# Fitting a nanobody to a helix-and-loop patch on a flavodoxin-like domain

A binder for this site must satisfy two kinds of surface at once. One part is helical and mixes an exposed aromatic side chain with polar and charged neighbours. The other is a strand edge with adjoining loops, where backbone groups are open to hydrogen bonding and acidic and basic side chains sit close together. A greasy side chain can serve one spot and be wasted on the next.

The target is a flavodoxin-like domain-containing protein from Bacillota, and the binder is a nanobody. Every structure and every binding outcome described here is a computed inference, not an experimental observation. Residues are numbered sequentially along each chain, not by an antibody scheme.

Target sequence: MIGIVYSSKTGNTQSLANSLNFMESKYCVSVEDAKDLEPVDLLCIGFWCDKGDCDDQMKQYLSTLRNQNVFLFGTAGFGKSKEYFEMILKNVQSHLDASNCVKGTWMCQGKMPLAIRAKFESNPEMLKNFDEALKHPNDKDVNSLIKSVNEVL

Starting nanobody: QVQLVETGGGLVQAGGSLRLSCVASGGTESIINQGWFRQAPGKERDFVAGITMKDGYIYYQDSVKGRFTISRDNAKNTVYLQMNSLKPEDTAVYYCKAADRRSAGSPTNRYVWGRGTLVTVSS

A model of the two together, with the target as the first chain:
């Protein structure tokens, strides 16, 4: 039986958590509600990229975990390279005590609010990345996430 | 709370089609996703297809991809499973499921199941 704890700013990570919850889970909750949760065989933890890492509330939550099998999944608005995602996942994993076991990791792009697009108009590469991220998450991302979690169950 | 009723099961020859319906009632605004599971004789209950209520994301078990289509009609609070190119190995009791957030104050998920509808595919 899995548990799902997520932090989400604009809904991207929450949408992925809701899709992952197609499988029965003990709980599927926002990190702000993650108190006194029952033990699970695999804890799936969803984050959004905040300055190359997870947000502060998620950092605090991760630091409390002991002797837990973990699967990390996340969204990022501007990066799309494998190397960029790997750097973020390394930073996020650094908040976990060594007693925990990371069974797998996964990331995709996530759409950003259209209101901030104008901030990137002077940078064509960033604008291209913004527009590409508008397509994510999507059904392919959902399928990839679910398969990745199933591989480590 | 939320209640689910499946209809549309029956006997069909291989290669045929059936459409299953799952009507939800009782506070359906709290449903975060719905799906179909099936249980063949002597086997564990298996996931078939799912759809999220807010974003409409869809996931299929590999063995049904391309043959089955999950869809919804929000006006009727109904989720459908269109089953085409049916095979004898699709024979099972098909169950509708909903994930419900109405357990406010408790983070524990609440899953609601229908009673199932039998689909028999003859060769």
């Amino acid at each position: 039986m899995i548990g799902i704890v997520y932090s989400s700013k604009t809904g991207n990570t929450q949408s992925l958590a809701n899709s992952l919850n197609f499988m029965e889970s003990k709980y599927c909750v926002s990190v702000e509600d993650a108190k006194d949760l029952e033990p699970v065989d695999l804890l799936c933890i969803g984050f959004w990229c905040d300055k190359g890492d997870c947000d502060d509330q998620m950092k605090q939550y991760l630091s409390t975990l002991r002797n837990q099998n973990v699967f990390l999944f996340g969204t990022a608005g501007f990066g799309k390279s494998k190397e960029y995602f790997e750097m973020i996942l390394k930073n996020v994993q650094s908040h976990l005590d060594a007693s925990n076991c990371v069974k797998g990791t996964w990331m995709c792009q996530g759409k950003m609010p259209l209101a901030i697009r104008a901030k990137f108009e002077s940078n064509p590469e960033m604008l291209k990345n913004f527009d590409e991220a508008l397509k994510h998450p999507n059904d392919k991302d959902v399928n990839s996430l679910i398969k990745s979690v199933n591989e480590v169950l | 709370q939320v209640q689910l009723v499946e209809t549309g099961g029956g006997l069909v020859q291989a290669g045929g089609s059936l459409r299953l319906s799952c009507v939800a009632s009782g506070g359906t605004e709290s449903i975060i996703n719905q799906g179909w599971f099936r249980q063949a004789p002597g086997k564990e209950r298996d996931f078939v297809a799912g759809i999220t209520m807010k974003d409409g994301y869809i996931y299929y078990q590999d063995s049904v991809k391309g043959r089955f289509t999950i869809s919804r009609d929000n006006a009727k609070n109904t989720v459908y499973l269109q089953m085409n190119s049916l095979k004898p190995e699709d024979t099972a009791v098909y169950y509708c499921k909903a994930a419900d957030r109405r357990s406010a104050g408790s983070p524990t998920n609440r899953y609601v199941w229908g009673r199932g509808t039998l689909v028999t595919v003859s060769s």

In the starting model, the binder's N33, F47, T52 and Y59 surround the target's F22. Y59 also packs on N143 and I146, while Y57 packs on S15, P137, N138 and V142. The binder's D62 forms a salt bridge with the target's K147. CDR3 covers the other half of the site: N109 and Y111 hydrogen-bond to N21 and S25, and P107 packs on L37. This design is the first running best.

## Step 1: G50→D + I51→Y

This double mutation falls in the binder's CDR2. It is predicted to bind far more weakly, so the running best stays. Beforehand, G50 and I51 only graze the target's F22. Afterwards the model gives no reliable placement, so the new contacts cannot be read. Placing a charge beside an aromatic ring may be part of the problem, but the pair does not show which mutation matters.

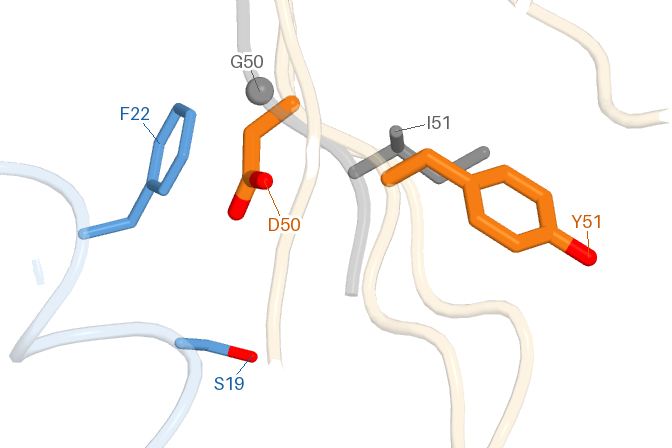
Mutations G50→D and I51→Y, with old side chains in gray, new ones in orange and the target's S19 and F22 in blue. In every panel, a dashed line is a polar contact in that particular model; only those that persist from model to model count as bonds in the text.

## Step 2: Y59→F + Y111→Q

One mutation is in CDR2, the other in CDR3. Together they underperform the running best in silico and are set aside. F59 keeps the packing of Y59 on the target's F22, N143 and I146. Q111, however, only brushes N21 and S25, where Y111 hydrogen-bonds to both and packs on E24. The visible loss is at position 111, though the pair cannot prove that this is the cause.

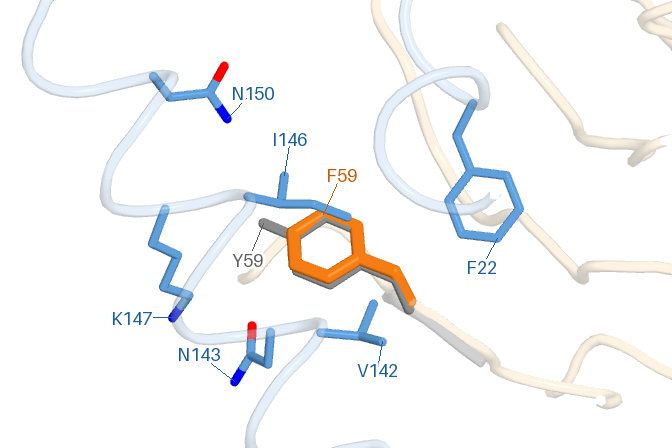
Mutation Y59→F beside the target's F22, V142, N143, I146, K147 and N150.

## Step 3: Y111→N

Here position 111 changes alone, and the variant is predicted to bind more weakly; the running best is kept. N111 makes only slight contact with the target's S25, losing the hydrogen bonds to N21 and S25 and the packing on E24. Asparagine is smaller than tyrosine and has no ring, which probably leaves this spot underfilled. Elsewhere, D62 loses its salt bridge with K147, and K97 its hydrogen bond to the backbone of F22.

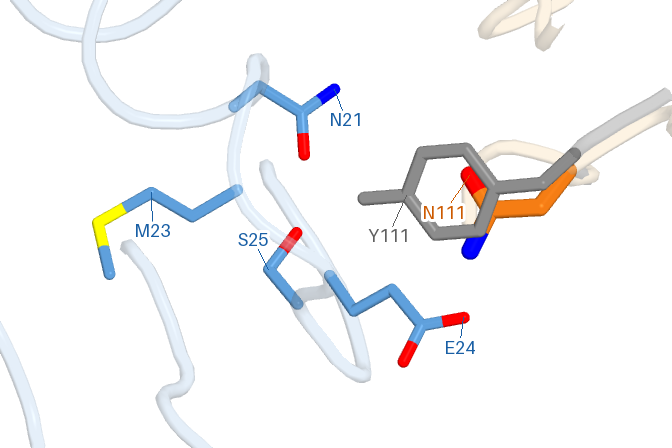
Mutation Y111→N near the target's N21, M23, E24 and S25.

## Step 4: Y59→S

In silico, this CDR2 mutation underperforms the running best, which remains in place. S59 still packs on the target's F22 and gains a hydrogen bond to N143, but the contact with I146 disappears. A small polar side chain likely cannot replace tyrosine's broad aromatic surface here. The salt bridge between D62 and K147 is also lost.

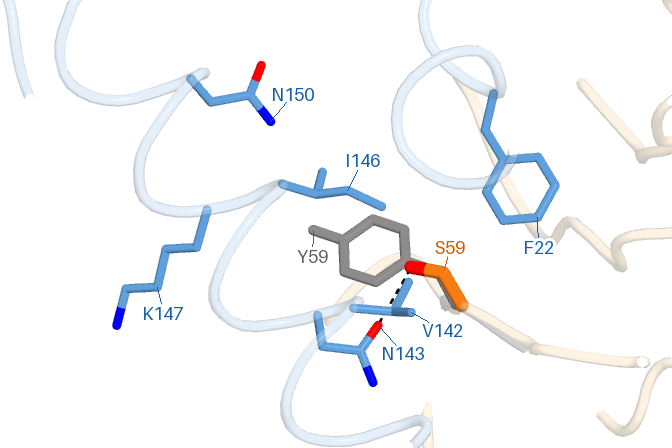
Mutation Y59→S beside the target's F22, V142, N143, I146, K147 and N150.

## Step 5: G50→V

Valine at position 50 is predicted to bind far more weakly than glycine, and it is not carried forward. G50 lies close to the target's F22 without really packing on it. With V50 the model finds no dependable pose. Valine is uncharged, so charge cannot be the whole story at this position; added bulk is a plausible reason.

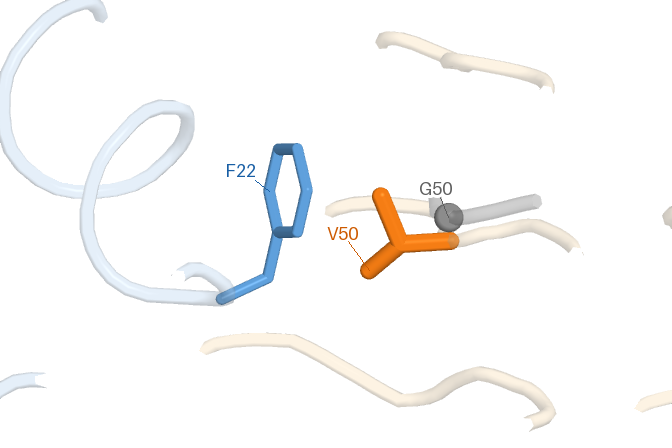
Mutation G50→V next to the target's F22.

## Step 6: N109→L

This CDR3 variant outperforms the running best in silico and replaces it. N109 hydrogen-bonds to the target's N21 and S25 and packs on Y27. L109 gives up those hydrogen bonds, keeps the packing on Y27, and gains a backbone-to-backbone hydrogen bond with K26. A nonpolar side chain probably suits the aromatic Y27 better than asparagine does. The improvement comes even though the salt bridge between D62 and K147 is absent from this model.

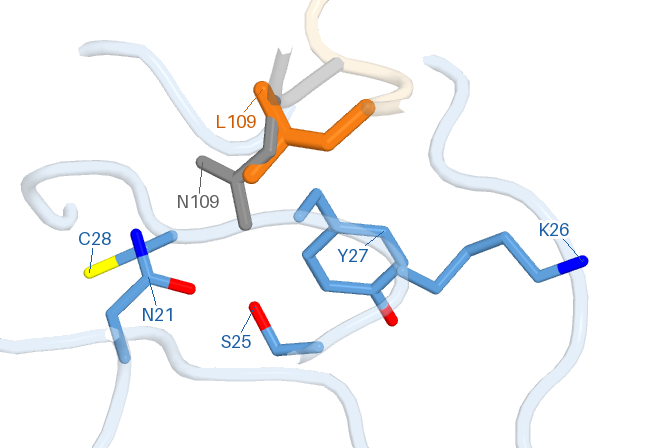
Mutation N109→L near the target's N21, S25, K26, Y27 and C28.

## Step 7: I31→L

Now built on the L109 design, this CDR1 mutation is predicted to bind far more weakly, and the running best stands. I31 has no steady contact with the target, and the variant has no trustworthy pose. Isoleucine and leucine are both nonpolar and equal in size, so neither the contacts nor simple chemistry explains so large a drop.

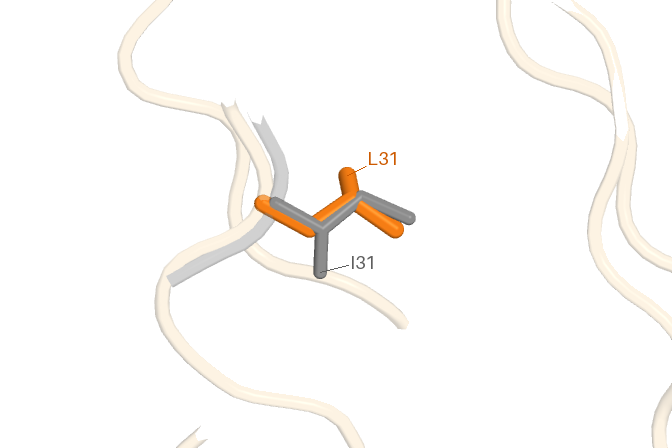
Mutation I31→L, with the variant laid onto the earlier pose and no target residue close enough to be drawn.

## Step 8: G50→S + K97→R

With one mutation in CDR2 and one in CDR3, this variant falls far below the running best in silico and is dropped. K97 hydrogen-bonds to the backbone of the target's F22, and G50 sits lightly against the same residue. The new pose is too uncertain to show what replaces these contacts. Arginine keeps the positive charge and serine is small, yet the pair cannot say which change does the harm.

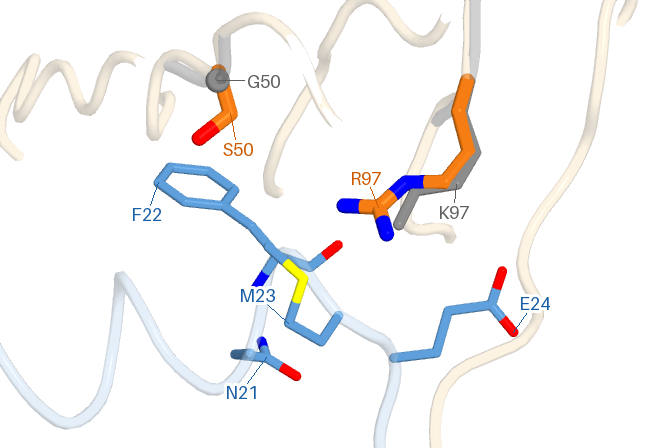
Mutations K97→R and G50→S laid onto the earlier pose, near the target's N21, F22, M23 and E24.

## Step 9: G50→L

Leucine at position 50 is predicted to bind far more weakly, leaving the running best unchanged. This time the contacts are readable. L50 packs on the target's F22, as do F37 and K97, but the whole pose shifts. T52 loses its packing on N18 and F22, and Y59 loses F22. The larger side chain appears to claim F22 at the expense of its established partners.

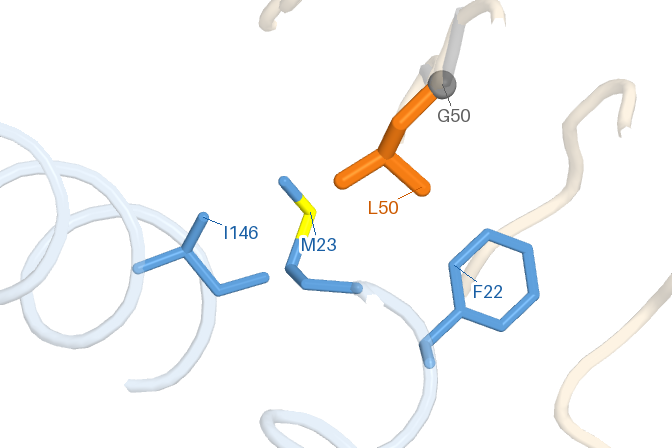
Mutation G50→L, with the old binder laid onto the new pose, near the target's F22, M23 and I146.

## Step 10: I51→N + L109→E

This combination of CDR2 and CDR3 mutations does far worse than the running best in silico, so L109 is retained. L109 packs on the target's Y27, while I51 only skims F22. No clear pose emerges for the variant. Both mutations replace a nonpolar side chain with a polar or charged one, a likely poor match for these aromatic neighbours, but their effects remain tangled.

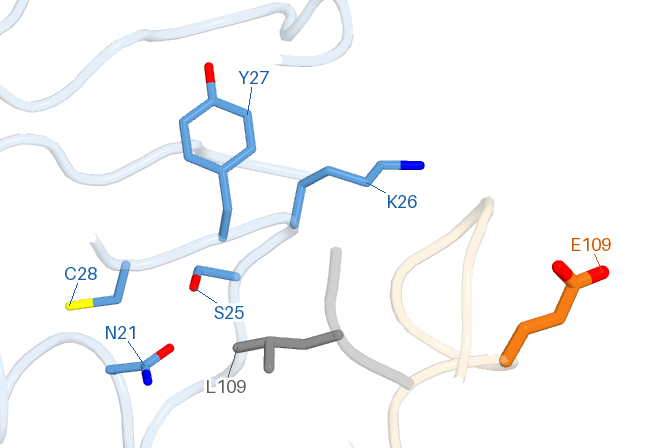
Mutation L109→E laid onto the earlier pose, near the target's N21, S25, K26, Y27 and C28.

## Step 11: K97→Y + L109→V

Both mutations lie in CDR3, and the pair is predicted to bind far more weakly; neither is kept. K97→Y removes a positive charge and L109→V trims a nonpolar side chain. The original K97 hydrogen-bonds to the backbone of the target's F22, and L109 packs on Y27. With no reliable pose for the variant, the contacts cannot divide the blame.

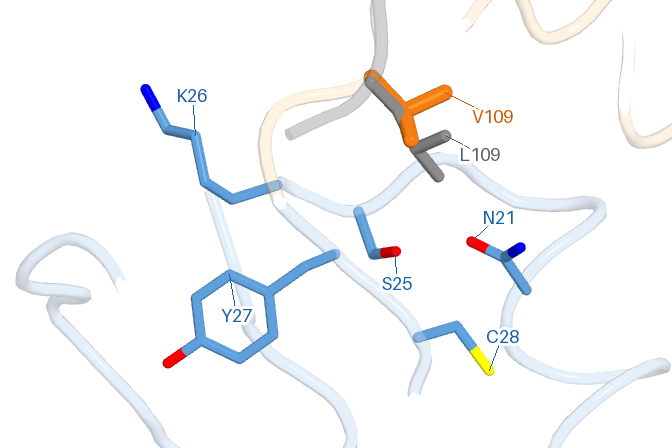
Mutation L109→V laid onto the earlier pose, near the target's N21, S25, K26, Y27 and C28.

## Step 12: I32→V + D55→Y

The variant, changed in CDR1 and CDR2, underperforms the running best by a wide margin in silico and goes no further. V32 packs on the target's N18 and Y55 on S15, contacts that I32 and D55 do not make in the running best. D62 even regains its salt bridge with K147, while T52 loses its packing on N18. These contacts do not account for so large a decline.

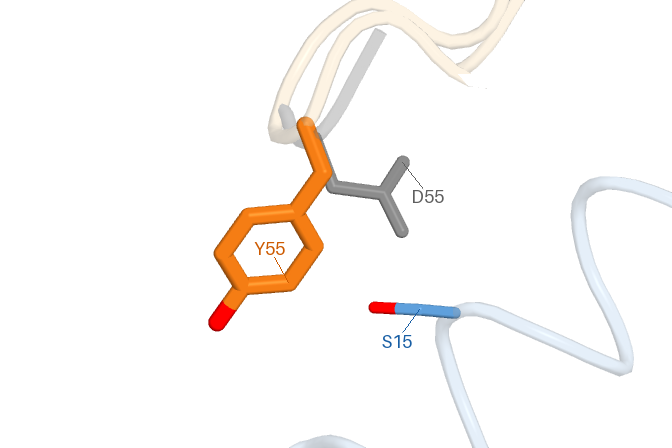
Mutation D55→Y, with the old binder laid onto the new pose, near the target's S15.

## Step 13: G50→M

Methionine at position 50 is predicted to bind far more weakly, and glycine stays. M50 packs on the target's S19 and F22, but T52 loses N18 and F22, and Y57 loses S15. As with leucine, added bulk probably displaces neighbours that already use this surface.

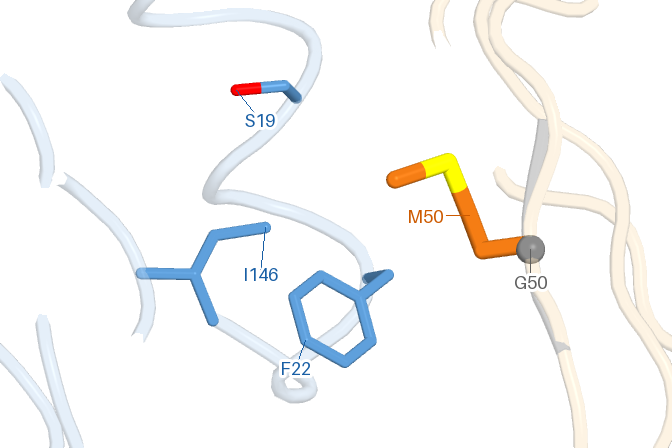
Mutation G50→M, with the old binder laid onto the new pose, near the target's S19, F22 and I146.

## Step 14: N33→T + T108→Y

This pairing of a CDR1 and a CDR3 mutation is predicted to bind more tightly and becomes the new running best. T33 keeps the packing of N33 on the target's F22. T108 hydrogen-bonds to E38, whereas Y108 packs on K26, Y27 and E38 and hydrogen-bonds to the backbone of E38. Tyrosine's larger aromatic surface likely helps, but the two mutations are never separated. The gain arrives despite the loss of K97's hydrogen bond to the backbone of F22.

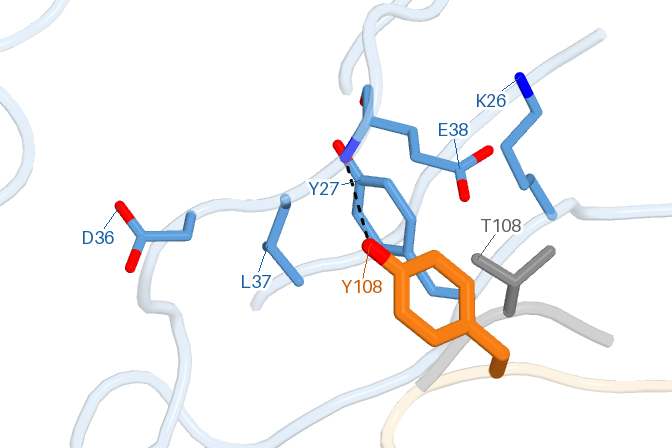
Mutation T108→Y near the target's K26, Y27, D36, L37 and E38.

## Step 15: Y111→Q

Tested alone on the new background, this CDR3 mutation performs about the same as the running best in silico and is not adopted. Q111 keeps the hydrogen bond to the backbone of the target's S25 but loses the packing on E24. T33 and I32 gain contacts with N21, while K97 loses its salt bridge with E24. These gains and losses may roughly offset each other.

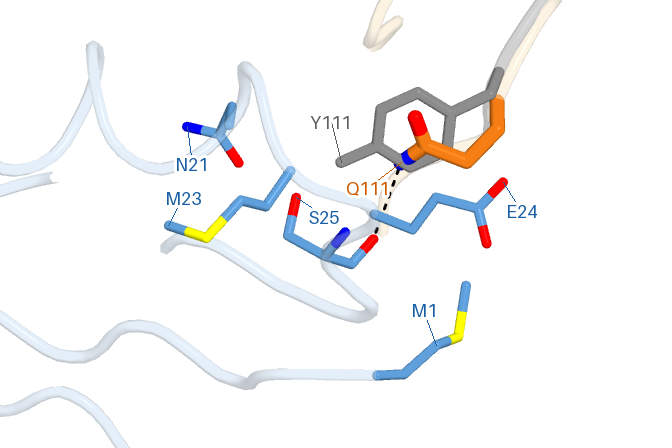
Mutation Y111→Q near the target's M1, N21, M23, E24 and S25.

## The final design

The overall best is the design from step 14, which carries N33→T, T108→Y and N109→L. It is predicted to bind far more tightly than the starting nanobody, through a confidently modelled interface.

Final nanobody: QVQLVETGGGLVQAGGSLRLSCVASGGTESIITQGWFRQAPGKERDFVAGITMKDGYIYYQDSVKGRFTISRDNAKNTVYLQMNSLKPEDTAVYYCKAADRRSAGSPYLRYVWGRGTLVTVSS

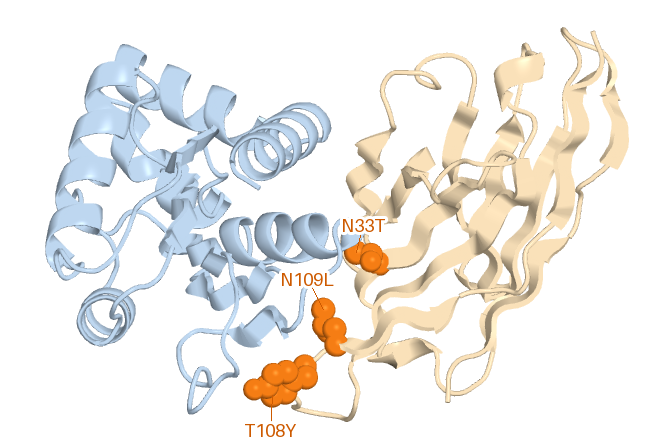
The whole final complex, with the target in pale blue, the binder in pale orange and the changed side chains as orange spheres.

## What this target wants from a binder

Around the target's F22, the predictions favor glycine at binder position 50. Valine, leucine and methionine each do far worse alone, and aspartate and serine do so in pairs. The likely lesson is to leave this spot open and let T52, F47 and Y59 pack on F22. Position 59 favors a tyrosine: serine is worse alone, while phenylalanine has been tried only alongside Y111→Q.

Along the target's K26 to E38 stretch, the predictions favor nonpolar and aromatic side chains. Leucine at 109 beats asparagine directly; glutamate and valine fail there only in company. Tyrosine at 108 looks promising beside K26, Y27 and E38, though its gain is shared with N33→T.

Position 111 needs enough reach to engage S25. Asparagine is worse in the starting background, while glutamine matches tyrosine in the final one. K97, which forms a salt bridge with the target's E24 in the final model, is best left alone, since both replacements fail, albeit in pairs. The same caution covers I51, I32 and D55. I31 also merits keeping, although its contacts do not explain why.

Finally, no single contact is a reliable guide. The salt bridge between D62 and K147 vanishes in one improved design and returns in a much poorer one. The predictions favor preserving the arrangement as a whole over adding one more contact.